# A nanobody against a PaaI family thioesterase

The target is a PaaI family thioesterase from Cellvibrionales: MMNPESFNKDDQDNLPGLLGIKVLEVGKSRLVAKLDVTRKHMAINGYLHAGSVISLADSSAGYGCMANLPEDATGFTTIEIKSNLLGTVTKGTVRCVASCIHSGRTTQIWECEVISEDSKKMLAKFSCTQLILYR

The starting nanobody, numbered sequentially: EVQLVESGGGLVQPGGSLRLSCTTSTSLSSLNTVGWYRQAPGKQRELVASINRRGDTAYADSMKGRFTISRDNARNTVFLEMNNLTTEDTAVYYCNAIRAEGSTTWHLYWGQGTQVTVSS

Predicted complex (target, then binder):
């Protein structure tokens, strides 16, 4: 099983690292990550930028898929993402729980719930489709 | 297409040492992460250690202090030095690599594995 430390170190110089995204748990069909909100995550209106939320969710689902590929798979690619933005914050820790809701031979569907740790508000519901690659 | 070839496995006495090698068919700098996993009979495959293209390492807690992962870019080889081995370290050891392609695609490659057996 891949672990949080390897994911975090691999992406520290990429967009997830730039945003401070940290994987906390890697499980079977589940992954948890967090983001500590700073001013650089904000949109011009002073609220958490939608792109910050989407980046957290997309990264979490991608890591989840990578850790949960079928045995004979050689990779995956993301072919669809959708996010419903339901709330926001101006500070604190934002938590993402990614869950694999479908795992077939050629596709996986991952859903993410993005929640403020402090207020317990749901900030987003995210879904994506991963196309599973074989050779 | 990335090929990974493991070597250095074998039979060793408790307390002994082994050095595993994973040679890649492409430049190590083109791979995001190379790591070692192991699988004992009846157990799930577990991470032992990984090293990314920047040289950052990660270890499973149970290997901490006994195992060292390193890379040699000139030889396209990643090493796992295993010290103070016990019978609990008996397993097939697999090399794994992760490579990104484009903005949305990730590839995972596995070697065939090399057997490490620790016994008197």
């Amino acid at each position: 099983m891949m672990n949080p430390e390897s994911f975090n170190k691999d992406d520290q110089d990429n967009l997830p690292g730039l945003l401070g995204i940290k994987v906390l748990e890697v499980g079977k069909s589940r992954l948890v990550a967090k983001l500590d909100v700073t001013r650089k995550h904000m949109a011009i209106n002073g609220y958490l930028h939608a792109g910050s939320v989407i980046s957290l969710a997309d990264s979490s689902a991608g890591y989840g898929c990578m850790a949960n590929l079928p045995e004979d798979a050689t990779g995956f690619t993301t072919i669809e993402i959708k996010s419903n933005l339901l709330g926001t914050v101006t500070k604190g820790t934002v938590r993402c729980v990614a869950s694999c809701i479908h795992s077939g031979r050629t596709t996986q569907i991952w859903e993410c719930e993005v929640i403020s740790e402090d207020s317990k508000k749901m900030l987003a519901k995210f879904s994506c489709t991963q196309l599973i690659l074989y050779r | 297409e990335v090929q990974l070839v493991e070597s250095g496995g074998g039979l060793v006495q408790p307390g002994g040492s082994l050095r595993l090698s994973c040679t890649t068919s492409t430049s190590l700098s083109s791979l995001n992460t190379v790591g070692w996993y192991r699988q004992a009979p009846g157990k799930q495959r577990e991470l032992v250690a990984s090293i990314n293209r920047r040289g950052d390492t990660a270890y499973a807690d149970s290997m901490k202090g006994r195992f060292t992962i390193s890379r040699d870019n000139a030889r396209n080889t990643v090493f796992l030095e295993m010290n103070n081995l016990t019978t609990e370290d008996t397993a097939v050891y697999y090399c794994n690599a992760i490579r990104a392609e484009g903005s949305t695609t990730w590839h995972l490659y596995w070697g065939q594995g090399t057997q490490v057996t620790v016994s008197s």

All structures and binding effects here are model predictions, so experiments might show something different.

## The CDR2 and CDR3 contacts

The first candidate changes binder Arg53 to Tyr, Thr104 to Asp, Thr105 to His and Leu108 to Ile. It ranks worse than the starting design, our reference until a candidate improves on it. Originally, both CDR3 threonines hydrogen-bond to target Thr77, and Leu108 rests against target Met66 and Leu69. The candidate has no reliable modelled placement, leaving the cause open.

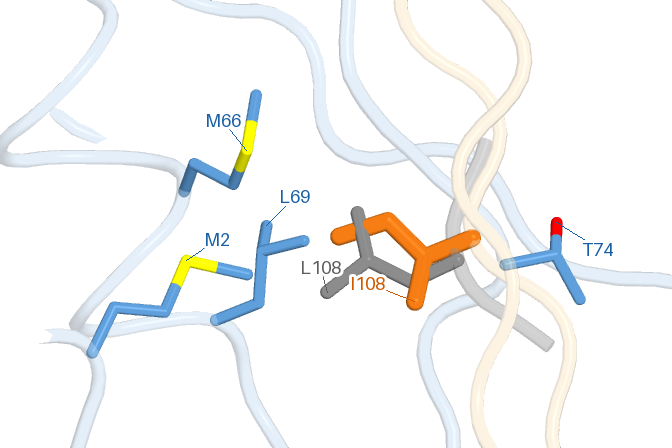
Leu108 to Ile, with the old side chain gray, the new one orange, and target Met66, Leu69 and Thr74 blue. The close-ups each come from a single predicted structure, whose polar contacts are dashed; a bond that most other predictions lack is treated as absent in the text.

Changing Ala58 to Tyr in CDR2 is predicted to weaken binding. Alanine lies against the target's helical Glu5 and Ser6. A ring may be hard to accommodate in this binder context, but no dependable pose confirms that.

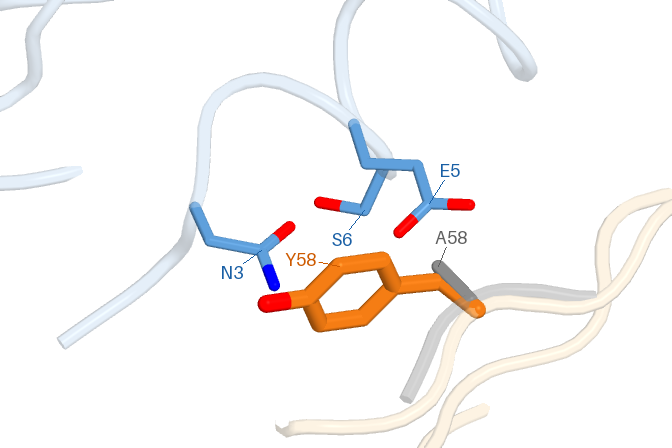
Ala58 to Tyr, overlaid on the reference pose beside target Asn3, Glu5 and Ser6.

Pairing Thr33 to Val with Ala58 to Tyr also ranks lower. Valine cannot make the hydrogen bond that Thr33, in CDR1, offers target Asp10, though the complex is too uncertain to show whether this matters.

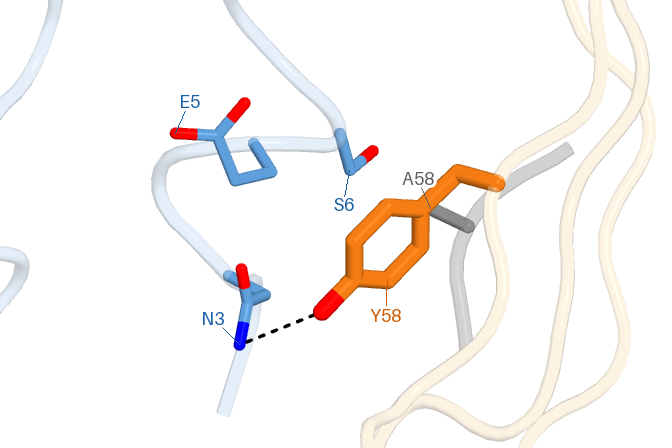
Ala58 to Tyr near target Asn3, Glu5 and Ser6.

With Leu108 to Phe, predicted affinity is essentially unchanged, and leucine stays. The ring keeps leucine's contacts and adds packing against target Thr74 and Phe76. Meanwhile, binder Ile98 loses touch with target Met2 and Met66, possibly cancelling the gain.

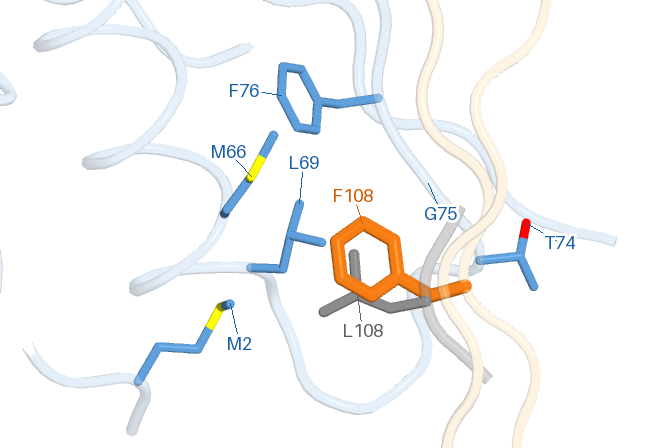
Leu108 to Phe among target Met66, Leu69, Thr74 and Phe76.

The calculation disfavors combining Asn52 to Trp, Arg53 to His and Arg54 to Asn. In the reference, Asn52 hydrogen-bonds to the backbone of target Lys9, and Arg54 forms a salt bridge with target Asp13. Losing these polar links could explain the result, although the new geometry is unresolved.

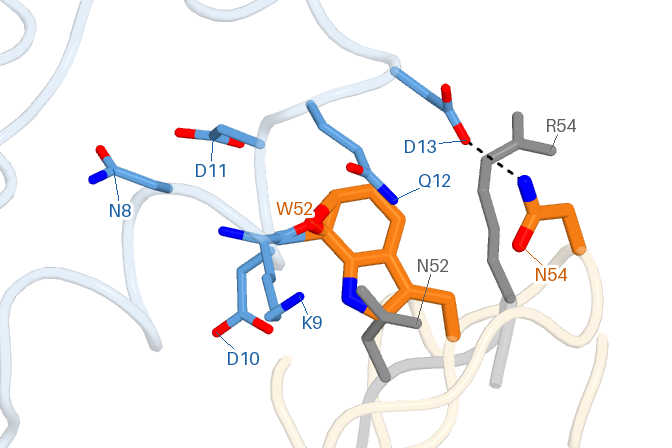
Asn52 to Trp and Arg54 to Asn beside target Lys9, Asp10 and Asp13.

## Around target Met66 and Lys9

A candidate carrying Tyr59 to Phe and Ile98 to Val ranks about level with the reference and is not kept. The shorter valine retains target Met66 but loses Met2. The backbone of Phe59 hydrogen-bonds to target Asn3, and Arg54 gains contact with target Gln12, without evident net benefit.

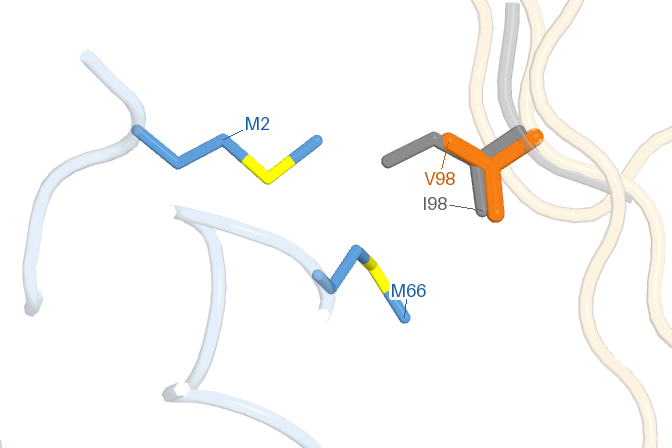
Ile98 to Val beside target Met2 and Met66.

Predicted affinity decreases with Leu108 to Gln. No trustworthy pose emerges, but this single substitution suggests that the nonpolar patch formed by target Met66 and Leu69 is a poor home for an amide.

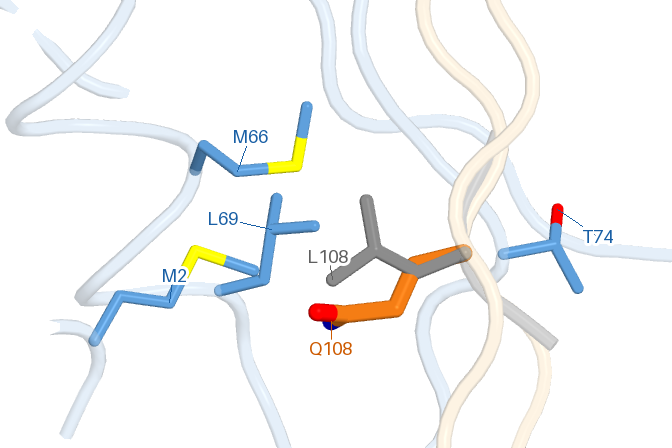
Leu108 to Gln near target Met66, Leu69 and Thr74.

Together, Asn52 to Leu, Asp56 to Leu and Ile98 to Leu rank worse. Leucine side chains cannot reproduce the hydrogen bonds from Asn52 to target Lys9 or from Asp56 to target Gln12. Without a credible complex, that explanation remains tentative.

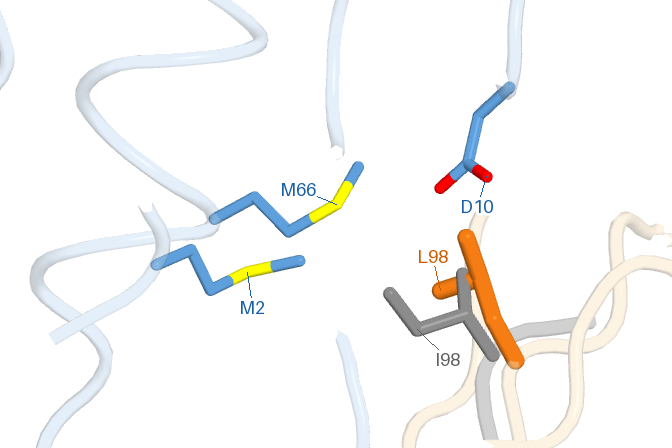
Ile98 to Leu near target Met2, Asp10 and Met66.

The next candidate combines Asp56 to Val, Ala58 to Tyr and Trp106 to Tyr. It ranks far better and becomes the reference. Val56 gives up a hydrogen bond but lies against both Lys9 and Gln12 of the target. Tyr58 covers target Glu5 and Ser6 and hydrogen-bonds to Asn3. Tyr106 preserves tryptophan's packing against target Met66 and Phe76, along with the backbone bond to Phe76. Since Tyr58 alone is disfavored, its effect may depend on its partners; no single substitution can take the credit.

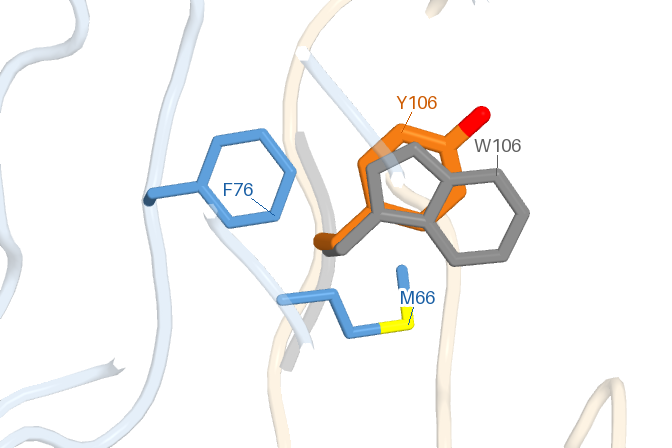
Trp106 to Tyr against target Met66 and Phe76.

## The target's Thr74 strand and Asp10 region

On this reference, Leu108 to Phe is predicted to strengthen binding, and it is carried forward. The ring keeps target Met66 and Leu69 while spreading over Thr74, Gly75 and Phe76. This time no contact is lost elsewhere, which may be why a previously neutral substitution helps.

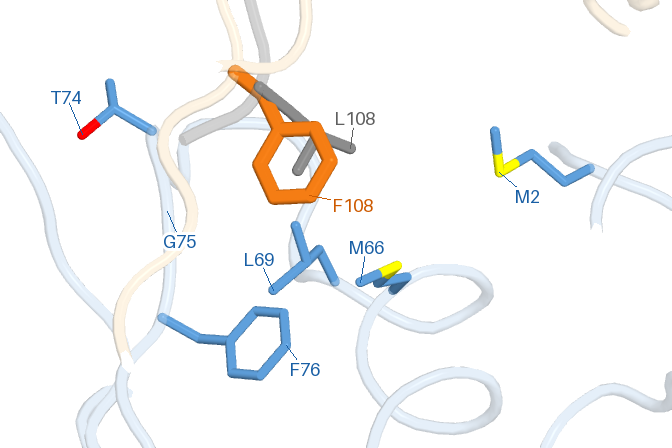
Leu108 to Phe among target Met66, Leu69, Gly75 and Phe76.

Tyr106 to Arg with His107 to Trp ranks higher, giving a new reference. Arg106 holds on to target Phe76 but loses Met66. Whereas histidine only grazes the target, Trp107 lies against its Thr74, Leu133 and Arg135. The broad indole plausibly supplies the gain, though it is not tested alone.

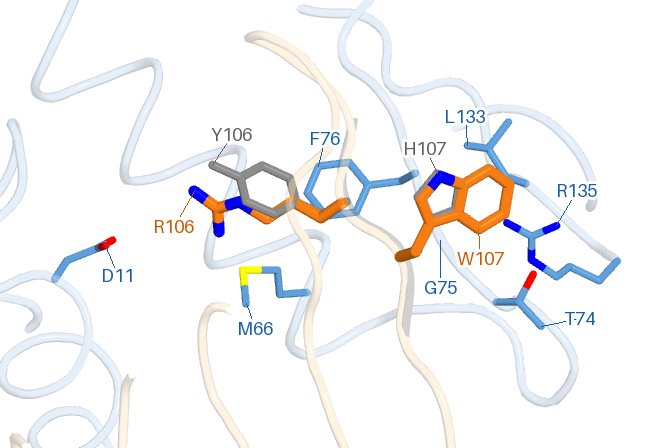
Tyr106 to Arg and His107 to Trp with target Met66, Phe76, Leu133 and Arg135.

When Arg54 to Ser, Val56 to Leu, Thr105 to Ser and Trp107 to Arg come together, predicted affinity decreases sharply. Ser54 replaces the salt bridge to target Asp13 with a hydrogen bond, and Leu56 loses target Lys9, while Ser105 retains target Thr77. Arg107 gains hydrogen bonds to target Thr74 and the Tyr134 backbone but stops packing against Thr74 and Arg135. Binder Thr33 also loses its bond to target Asp10. The new hydrogen bonds apparently cannot repay these losses.

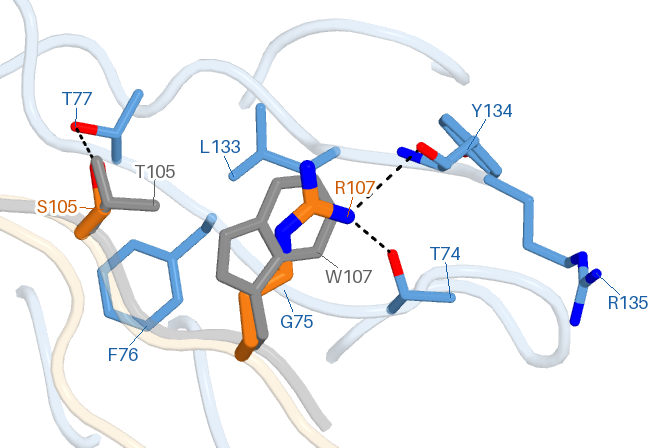
Trp107 to Arg and Thr105 to Ser near target Thr74, Thr77, Tyr134 and Arg135.

The combination of Thr33 to Val, Ser50 to Arg, Ala100 to Gly and Arg106 to Tyr is favored by the calculation and becomes the reference. Val33 touches target Asp10 without hydrogen bonding, while Arg50 forms a salt bridge to it from a previously unengaged position. Tyr106 recovers target Met66, and position 100 still makes no lasting contact. The added charge pair and packing may outweigh the backbone bonds lost between binder Arg45 and target Met1, and between binder Thr104 and target Thr78.

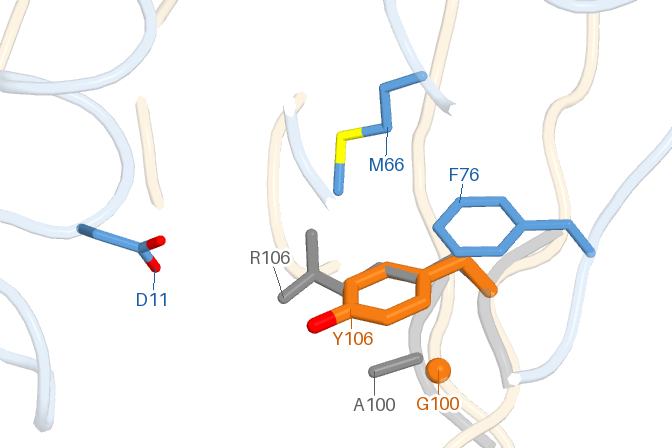
Arg106 to Tyr and Ala100 to Gly with target Asp11, Met66 and Phe76.

A candidate with Asn52 to Thr, Tyr58 to Gly, Thr105 to Met and Phe108 to Ile ranks far lower. It removes the rings lying on the target's N-terminal helix and Met66 patch, and alters side chains that hydrogen-bond to target Lys9, Asp10 and Thr77. Its placement is uncertain, and any of these changes could contribute.

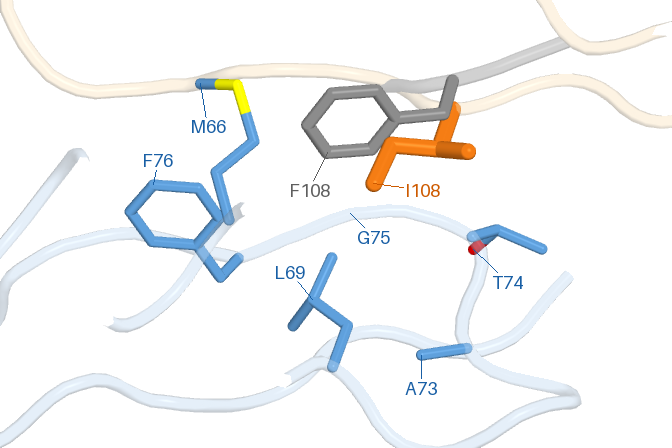
Phe108 to Ile near target Met66, Leu69 and Phe76.

Changing Thr104 to Lys, Thr105 to Val and Trp107 to Phe is predicted to weaken binding greatly. Lys104 gains a salt bridge to target Asp58 and a hydrogen bond to Thr78, but both side-chain hydrogen bonds to target Thr77 disappear. The smaller Phe107 also loses target Thr74 and Gly75. Those strand contacts seem to be worth more than the new ones.

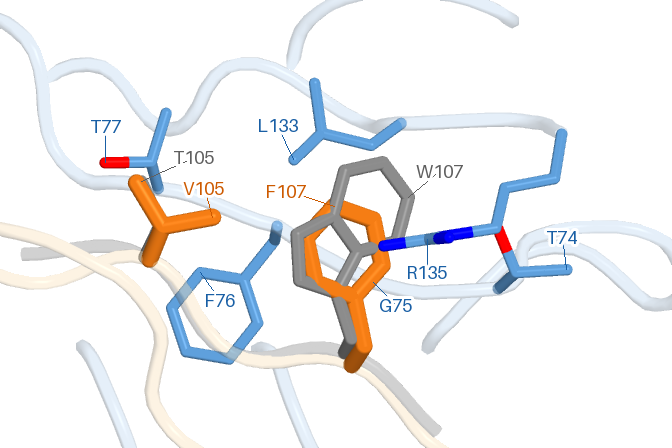
Trp107 to Phe and Thr105 to Val with target Thr74, Gly75, Thr77 and Leu133.

## The whole interface

The best design overall ranks far better than the start: EVQLVESGGGLVQPGGSLRLSCTTSTSLSSLNVVGWYRQAPGKQRELVARINRRGVTYYADSMKGRFTISRDNARNTVFLEMNNLTTEDTAVYYCNAIRGEGSTTYWFYWGQGTQVTVSS

It carries Thr33 to Val, Ser50 to Arg, Asp56 to Val, Ala58 to Tyr, Ala100 to Gly, Trp106 to Tyr, His107 to Trp and Leu108 to Phe.

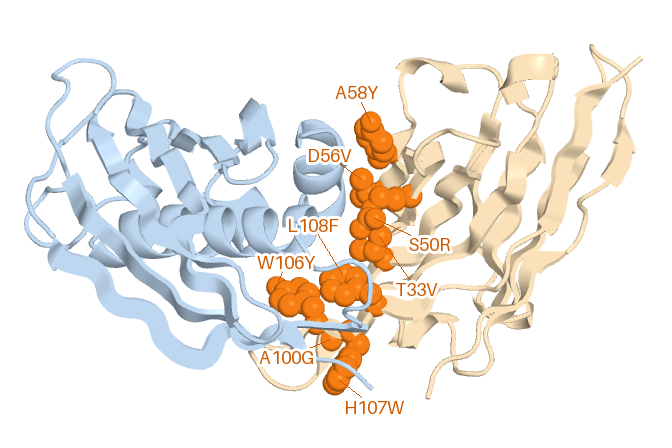
The final complex, with the target pale blue, the binder pale orange and substituted side chains as orange spheres.

The predictions favor a CDR3 that pairs its backbone with the target's Thr74 strand and covers the surrounding surface with aromatic rings: Tyr106 on target Met66 and Phe76, Trp107 between Thr74 and Leu133, and Phe108 on Met66 and Leu69. Binder threonines 104 and 105 supply hydroxyls for target Thr77.

In CDR2, they favor Arg50 and Arg54 opposite target Asp10 and Asp13, Asn52 bonding to the target backbone, and Val56 with Tyr58 against the N-terminal region.

They disfavor glutamine at binder position 108 and Tyr58 added alone to the starting design. Combinations that replace Asn52, Arg54 or Trp107, or remove the CDR3 threonine hydroxyls, also rank lower, although the individual costs remain unseparated.